Interviewer: This site on a PadR family transcriptional regulator mixes greasy patches with charged side chains, many of them arginines. A binder has to cover the former while accommodating the latter.

The target is: MRAELGQGTELFALGGGGLVDQLQQVAPARSWLARAERQMVGQRPRTVYAITEDGRDRLAEWLHEPGEGPVLECEQLLQVFFAESASPADTLATLRAARAWAVERNRGNLAAARDYQAGEGPFPKRAAQLLLVGRFLTDYYRLVAEWSDWAADLVQHWPDDLRDADVAAEQFAETVRRAAWSHG

The starting minibinder, with 72 residues, is: SEEEFAEILLLAFLLMAEEEDLDSEALEEVLSSGDFSVEDAIDAFGKVLKKNGVKNADEIVDMFKSMKVKSR

Co-folded model of the target and the binder:
């Protein structure tokens, strides 16, 4: 816990009980975020920063405001949208890359989930937040992988000229059933 | 703005490092540089995690990179 110091005056700890008990302002910093403190770390002086109450308030203000909604960034969706300018082999490679990406990213989520289940996760006092974030990411990677498999099954039967592609009415009916999840 | 979000994120990482008693030198170096990106803040946090022996530092960095806000 760092001491609050509002004076901007440099102070040196001269002995006493702690290695880092001195606050000093040695250079301009973002004064609303942190105050600079010089101290010896080993044999080398360095500037150590302490977060001000204004900095803590800035973070809290950001957390009080809901952000804008999530933004999807997916190059593979654009490549699928313009697939008439590519070969079916190119489109299949796009889908396989999306799947591989999702599987690789999910490796970390699975490892973290197992660690927290075993009581071995880092930052155990943050487990509640990590559950929420980790579950969202796990479901997102699963969605990408499952979509990629489903899309690849369709793409492998595409004609060379997509104007000739036949889309069964059942496919759009299924999309409607899936999209109706928000009906309330 | 992206600059404003990068500052908020760096601040959040510094506070987390303080609460977790981590040596936050890499984050402090980014703070002192004056101009940094969201990715700079996340990469510095990764260095903090590795220096302090935090398990799975690379996976934690990847998690934050999945969550970062990109410029519109």
């Amino acid at each position: 816990m760092r001491a609050e110091l509002g004076q901007g005056t440099e102070l040196f700890a001269l002995g006493g009980g702690g290695l880092v008990d001195q606050l000093q302002q040695v250079a301009p910093a973002r004064s609303w975020l942190a105050r600079a403190e010089r101290q010896m770390v080993g044999q080398r002086p360095r500037t150590v920063y302490a977060i001000t109450e204004d900095g803590r308030d800035r973070l809290a203000e950001w957390l009080h405001e809901p952000g804008e909604g999530p933004v999807l960034e997916c190059e593979q969706l654009l490549q699928v949208f313009f697939a008439e300018s590519a070969s079916p082999a190119d489109t299949l490679a796009t889908l396989r890359a999306a799947r591989a990406w999702a599987v690789e990213r999910n490796r970390g989520n699975l490892a973290a989930a197992r660690d927290y289940q075993a009581g071995e996760g880092p930052f155990p006092k943050r487990a509640a937040q990590l559950l929420l974030v980790g579950r969202f990411l796990t479901d997102y990677y699963r969605l990408v992988a499952e979509w990629s498999d489903w899309a690849a099954d369709l793409v492998q039967h595409w004609p060379d000229d997509l104007r000739d592609a036949d889309v069964a009415a059942e496919q759009f009916a299924e999309t409607v059933r899936r999209a109706a999840w928000s009906h309330g | 703005s992206e600059e404003e979000f990068a500052e908020i994120l760096l601040l959040a990482f510094l506070l987390m490092a303080e609460e977790e008693d981590l040596d936050s030198e890499a984050l402090e170096e980014v703070l002192s540089s004056g101009d940094f990106s969201v990715e700079d803040a996340i990469d510095a946090f990764g260095k903090v995690l590795k220096k302090n022996g935090v398990k799975n530092a690379d996976e934690i960095v990847d998690m934050f990179k999945s969550m970062k806000v990109k410029s519109r």

Designer: The structures are models, and their effects on binding are estimates that no experiment has tested.

Interviewer: Binder R72, at the tail, grazes target E68. Does R72Q make a better binder?

Designer: No, it's predicted to be no different. Glutamine finds no lasting partner, and such a marginal contact probably offers little to lose.

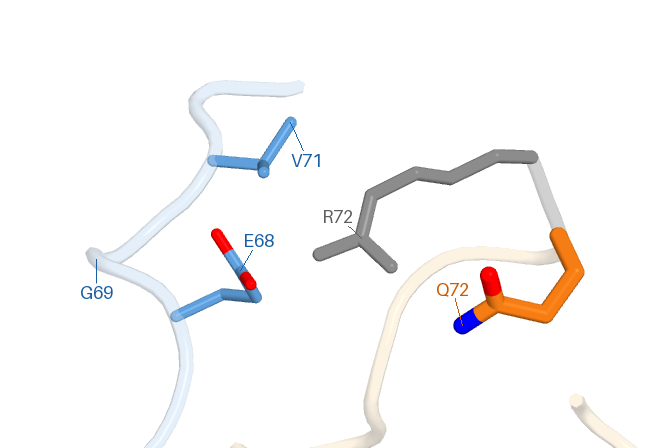
R72Q near target E68 and V71, with the old side chain gray, the new one orange and target residues blue. Dashes in these pictures mark polar contacts in a single prediction; the description keeps to bonds found in a majority of the models.

Interviewer: Nearby, binder K70 forms a salt bridge with target E73. After K70Q, how well does it bind?

Designer: Probably about as well as before. Q70 only brushes E73, so that bridge looks dispensable.

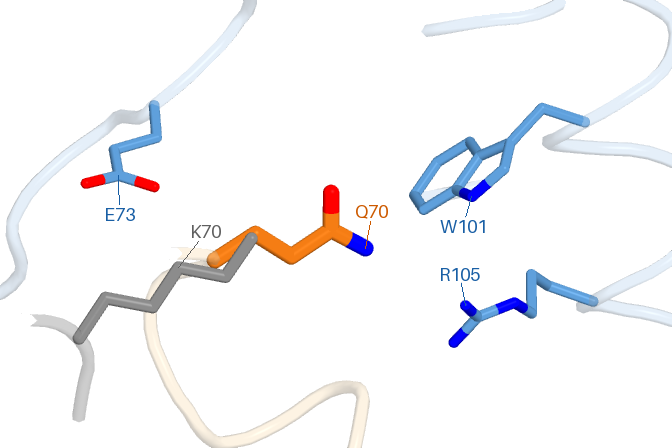
K70Q near target E73, W101 and R105, with the old binder overlaid on the new pose.

Interviewer: Binder I8, in helix 1, rests on target W62, while binder D62, in helix 4, meets target R105. Does I8L with D62E sacrifice strength?

Designer: No, predicted strength is preserved. L8 touches target L59 as well as W62, and E62 forms a salt bridge with R105, though some contacts elsewhere fade. Both swaps conserve the original chemistry.

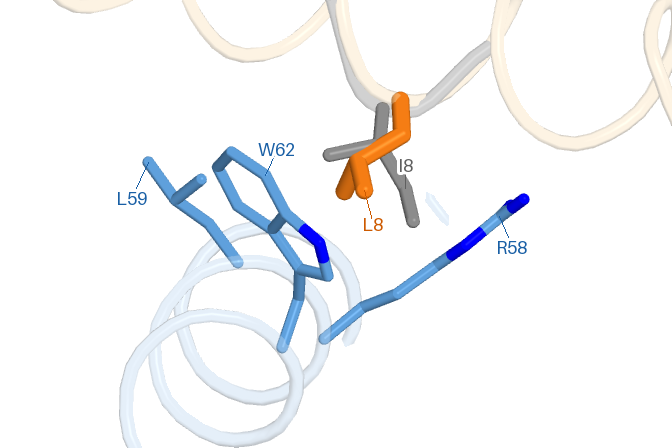
I8L beside target R58, L59 and W62.

Interviewer: In helix 1, binder L11 sits against target I51, G55 and L59, and binder E19 pairs with target R126. How does L11M with E19K affect affinity?

Designer: Predicted affinity decreases. M11 trades L59 for target W32, and K19 has no steady partner. Replacing an acid with a positive charge near arginine is a plausible cause, but either swap could be responsible.

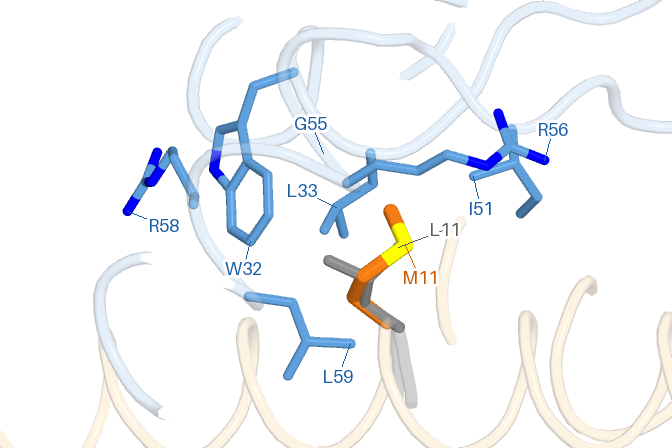
L11M among target W32, I51, G55 and L59.

Interviewer: The next mutant combines E4M, where the binder's glutamate skims target R58, with E19W, again at the R126 bridge. Stronger, weaker or no change?

Designer: Weaker, in the models. M4 still skims R58, W19 hardly reaches target K125, and binder E25 loses its bridges to target R44 and R46. Both mutants lacking E19 fare worse, which suggests its charge matters, although neither isolates it.

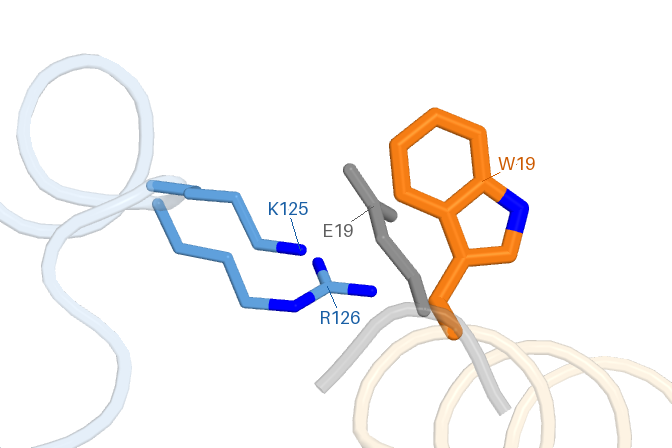
E19W near target K125 and R126.

Interviewer: Binder loop residue L22 leans on target F123, and binder E59, in helix 4, on target G108. Can I order L22F with E59D without worrying about losing binding?

Designer: No, binding is expected to drop. Both contacts persist, and D59 even gains a bridge to target R107. However, helix 1 loses contacts with target R56, R58 and L59, so the pair may shift how the binder sits.

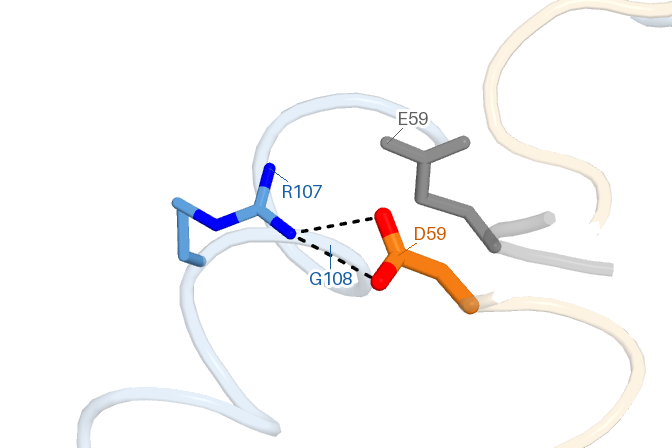
E59D beside target R107 and G108.

Interviewer: Binder L31, in helix 2, touches target Y49 and makes a backbone hydrogen bond with target R30. Binder D62 lies against target R105. Does L31V with D62Q improve the binder?

Designer: No, it's computed to be much the same. V31 keeps the backbone bond and touches target L33 instead of Y49. Q62 hydrogen-bonds to R105, so a neutral polar group may suffice there.

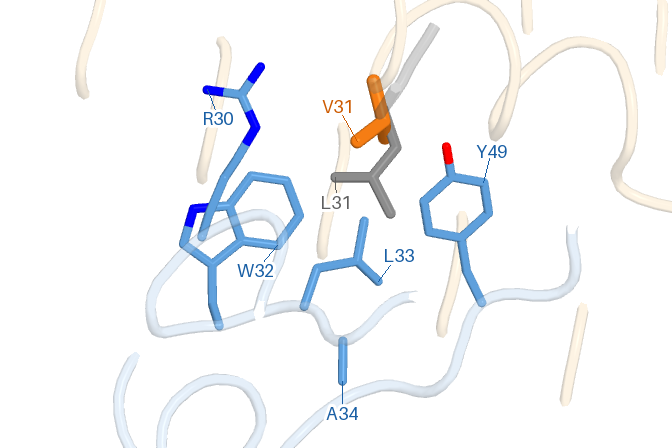
L31V near target R30, L33 and Y49.

Interviewer: Also in helix 2, binder E28 pairs with target R46 and lies against target V48 and Y49. How well does E28K bind?

Designer: Probably less well than the incumbent. Lysine retains only Y49, and binder D23 loses its own bridge to R46. This swap comes alone, and the likely trouble is a positive charge where the target's arginine favors acids.

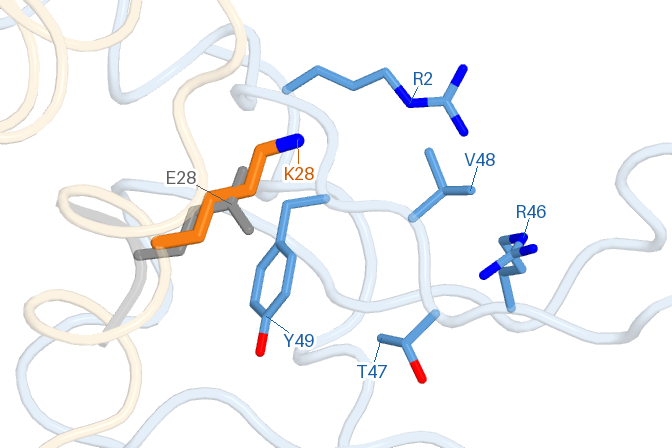
E28K beside target R46, V48 and Y49.

Interviewer: Binder loop residue N56 hydrogen-bonds to target D115, and binder I60, in helix 4, only grazes target P122 and F123. Does N56H with I60F cost any strength?

Designer: No, predicted strength improves, and this mutant becomes the incumbent. H56 keeps the D115 bond while covering target A111 and A112. F60 settles against P122, F123 and target L130. The rings plausibly fill space that was loosely occupied, but I can't divide the credit between them.

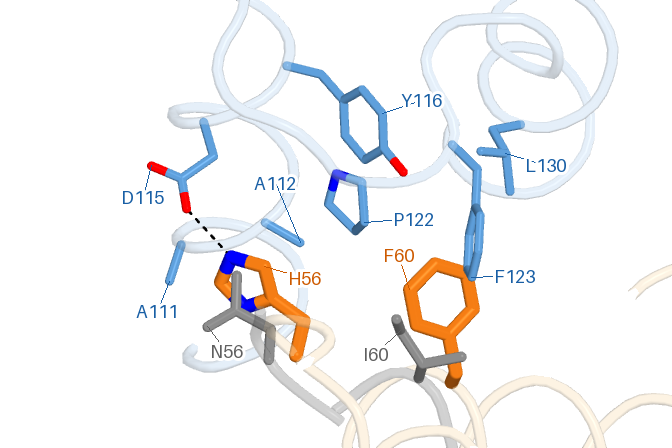
N56H and I60F among target A111, A112, D115, P122, F123 and L130.

Interviewer: Binder L49, in helix 3, also touches target F123. What is the effect on affinity of L49F together with F60I, which reverts the ring we just discussed?

Designer: None discernible in the predictions. F49 and I60 both touch F123, while position 60 loses P122 and L130. Either F49 compensates, or H56 supplies much of the earlier gain. The incumbent keeps L49 and F60.

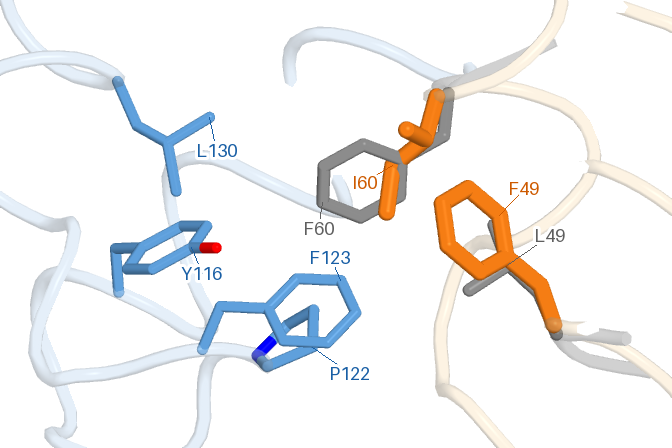
L49F and F60I around target P122, F123 and L130.

Interviewer: Binder G34, in the loop after helix 2, makes a backbone hydrogen bond with target R30. Which bin does G34P belong in: stronger, weaker or unchanged?

Designer: Stronger, by prediction, so it joins H56 and F60 in the incumbent. The bond survives, binder L14 gains target A34 and Y49, and binder S24 bonds to Y49's backbone. Those additions also appear in the previous mutant without benefit, so contacts alone don't explain this. Proline may hold the loop in a suitable shape.

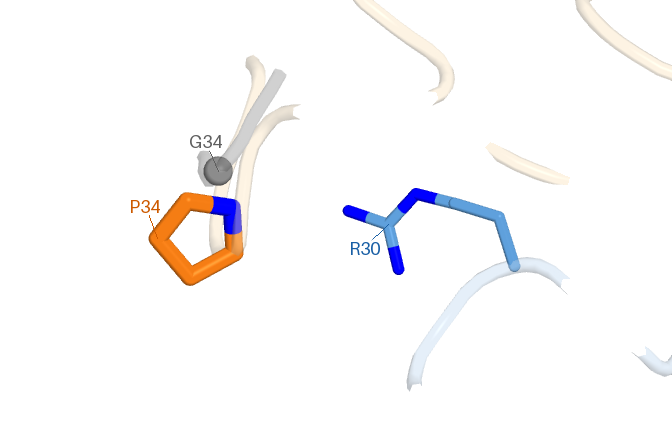
G34P beside target R30.

Interviewer: Binder E20, in helix 1, touches target F123 and pairs with target R126. Can I order E20R without risking binding?

Designer: Yes, binding is expected to hold steady. The bridge goes, but arginine stays against F123 and hydrogen-bonds to the backbone of target P122, perhaps compensating. The incumbent keeps E20.

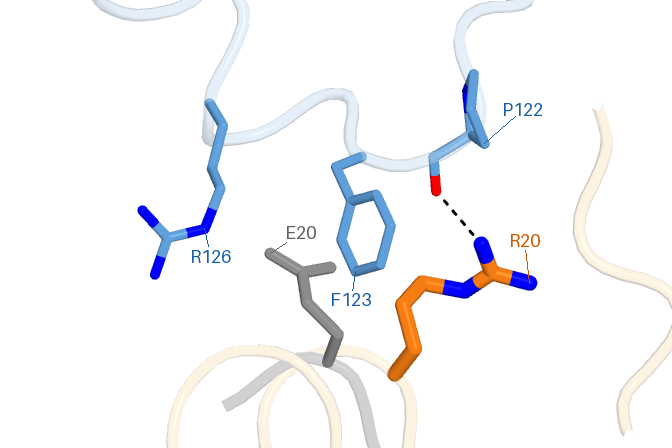
E20R near target P122, F123 and R126.

Interviewer: Binder loop residue S33 has a backbone bond with target R30, and binder D62 now forms a salt bridge with target R105. Is S33A with D62N an improvement?

Designer: No, the models see no difference. Alanine keeps the bond, which needs no serine hydroxyl. N62 rests on R105 without the bridge, again suggesting that this charge is optional.

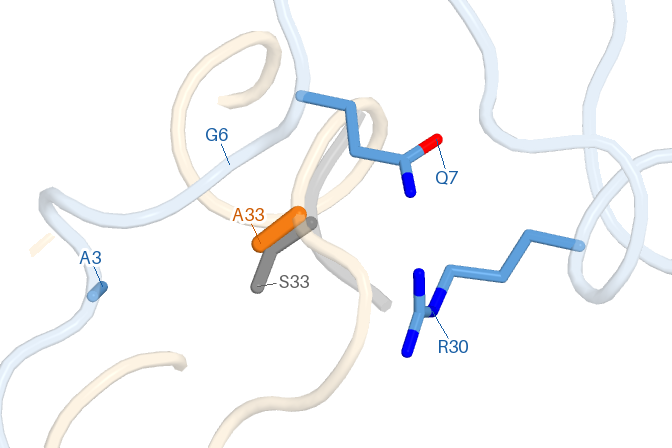
S33A near target Q7 and R30.

Interviewer: Binder D21, just after helix 1, has no stable target contact. How does binding fare after D21N?

Designer: It probably stays about the same. Asparagine finds no partner either, so the lost charge seems to contribute little.

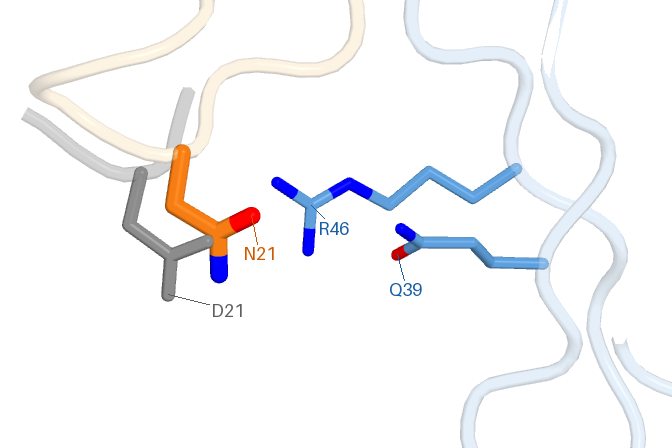
D21N with target Q39 and R46.

Interviewer: In the incumbent, binder L11 nestles among target W32, L33, I51, G55 and R58, and binder loop residue F36 lies on target R30. Does L11T with F36E sacrifice strength?

Designer: Yes, predicted strength falls. The smaller, more polar T11 loses W32 and R58. E36 makes a backbone bond with R30 but no salt bridge, and binder P34 loses its bond there. Reduced hydrophobic coverage at either position could account for the drop.

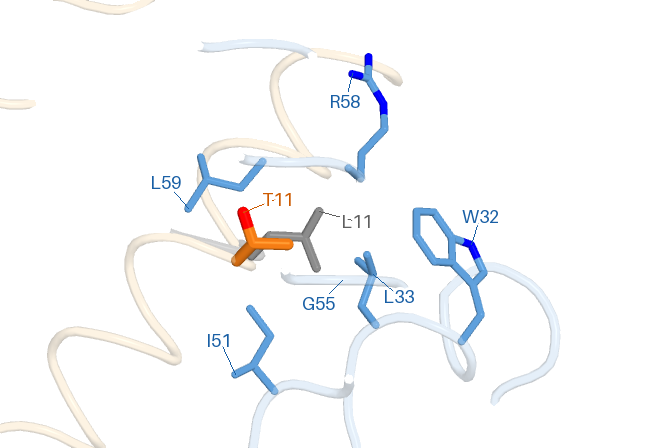
L11T among target W32, L33, I51, G55 and R58.

Interviewer: Binder L27, in helix 2, makes no lasting contact with the target. How do you evaluate L27F?

Designer: There is no discernible effect on predicted affinity. The ring doesn't engage the target either, so its extra bulk presumably goes unused.

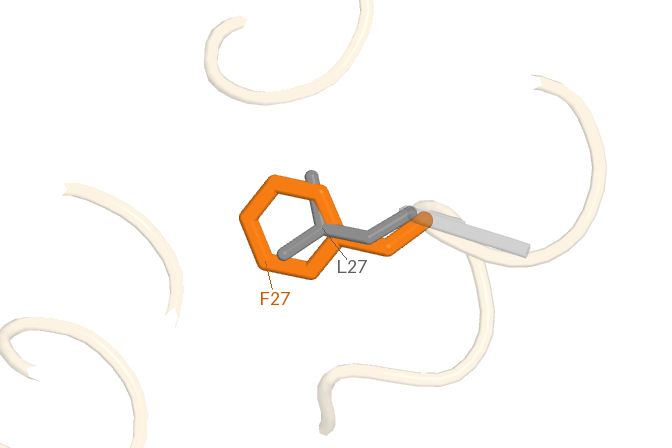
L27F, with no target residue close enough to draw.

Interviewer: Which design comes out on top?

Designer: The one carrying G34P, N56H and I60F. It is predicted to bind far better than the start, with a confidently modeled interface.

Its sequence is: SEEEFAEILLLAFLLMAEEEDLDSEALEEVLSSPDFSVEDAIDAFGKVLKKNGVKHADEFVDMFKSMKVKSR

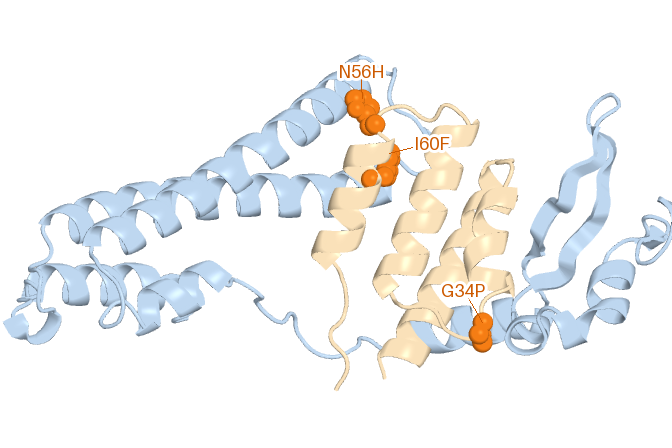
The final complex, with the target pale blue, the binder pale orange and the changed side chains as orange spheres.

Interviewer: So what does this target want from a binder?

Designer: The predictions favor hydrophobic coverage of two regions. Binder F5, I8, L11, L14 and L15 cover the target surface around I51, L59 and W62. Binder M16, L22, L49, V54 and F60 surround target F123, with M63 and M67 extending onto target V133. Histidine at binder position 56 and phenylalanine at 60 are favored as a pair, and proline at 34 helps on its own.

Keep binder E28 near target R46 and Y49, and avoid lysine there. It is also prudent to retain binder E19, L11 and F36 and to avoid L22F with E59D, though that evidence comes from paired swaps. The charges at binder positions 20, 21, 62, 70 and 72 look negotiable, so a modeled salt bridge alone doesn't show that a position matters.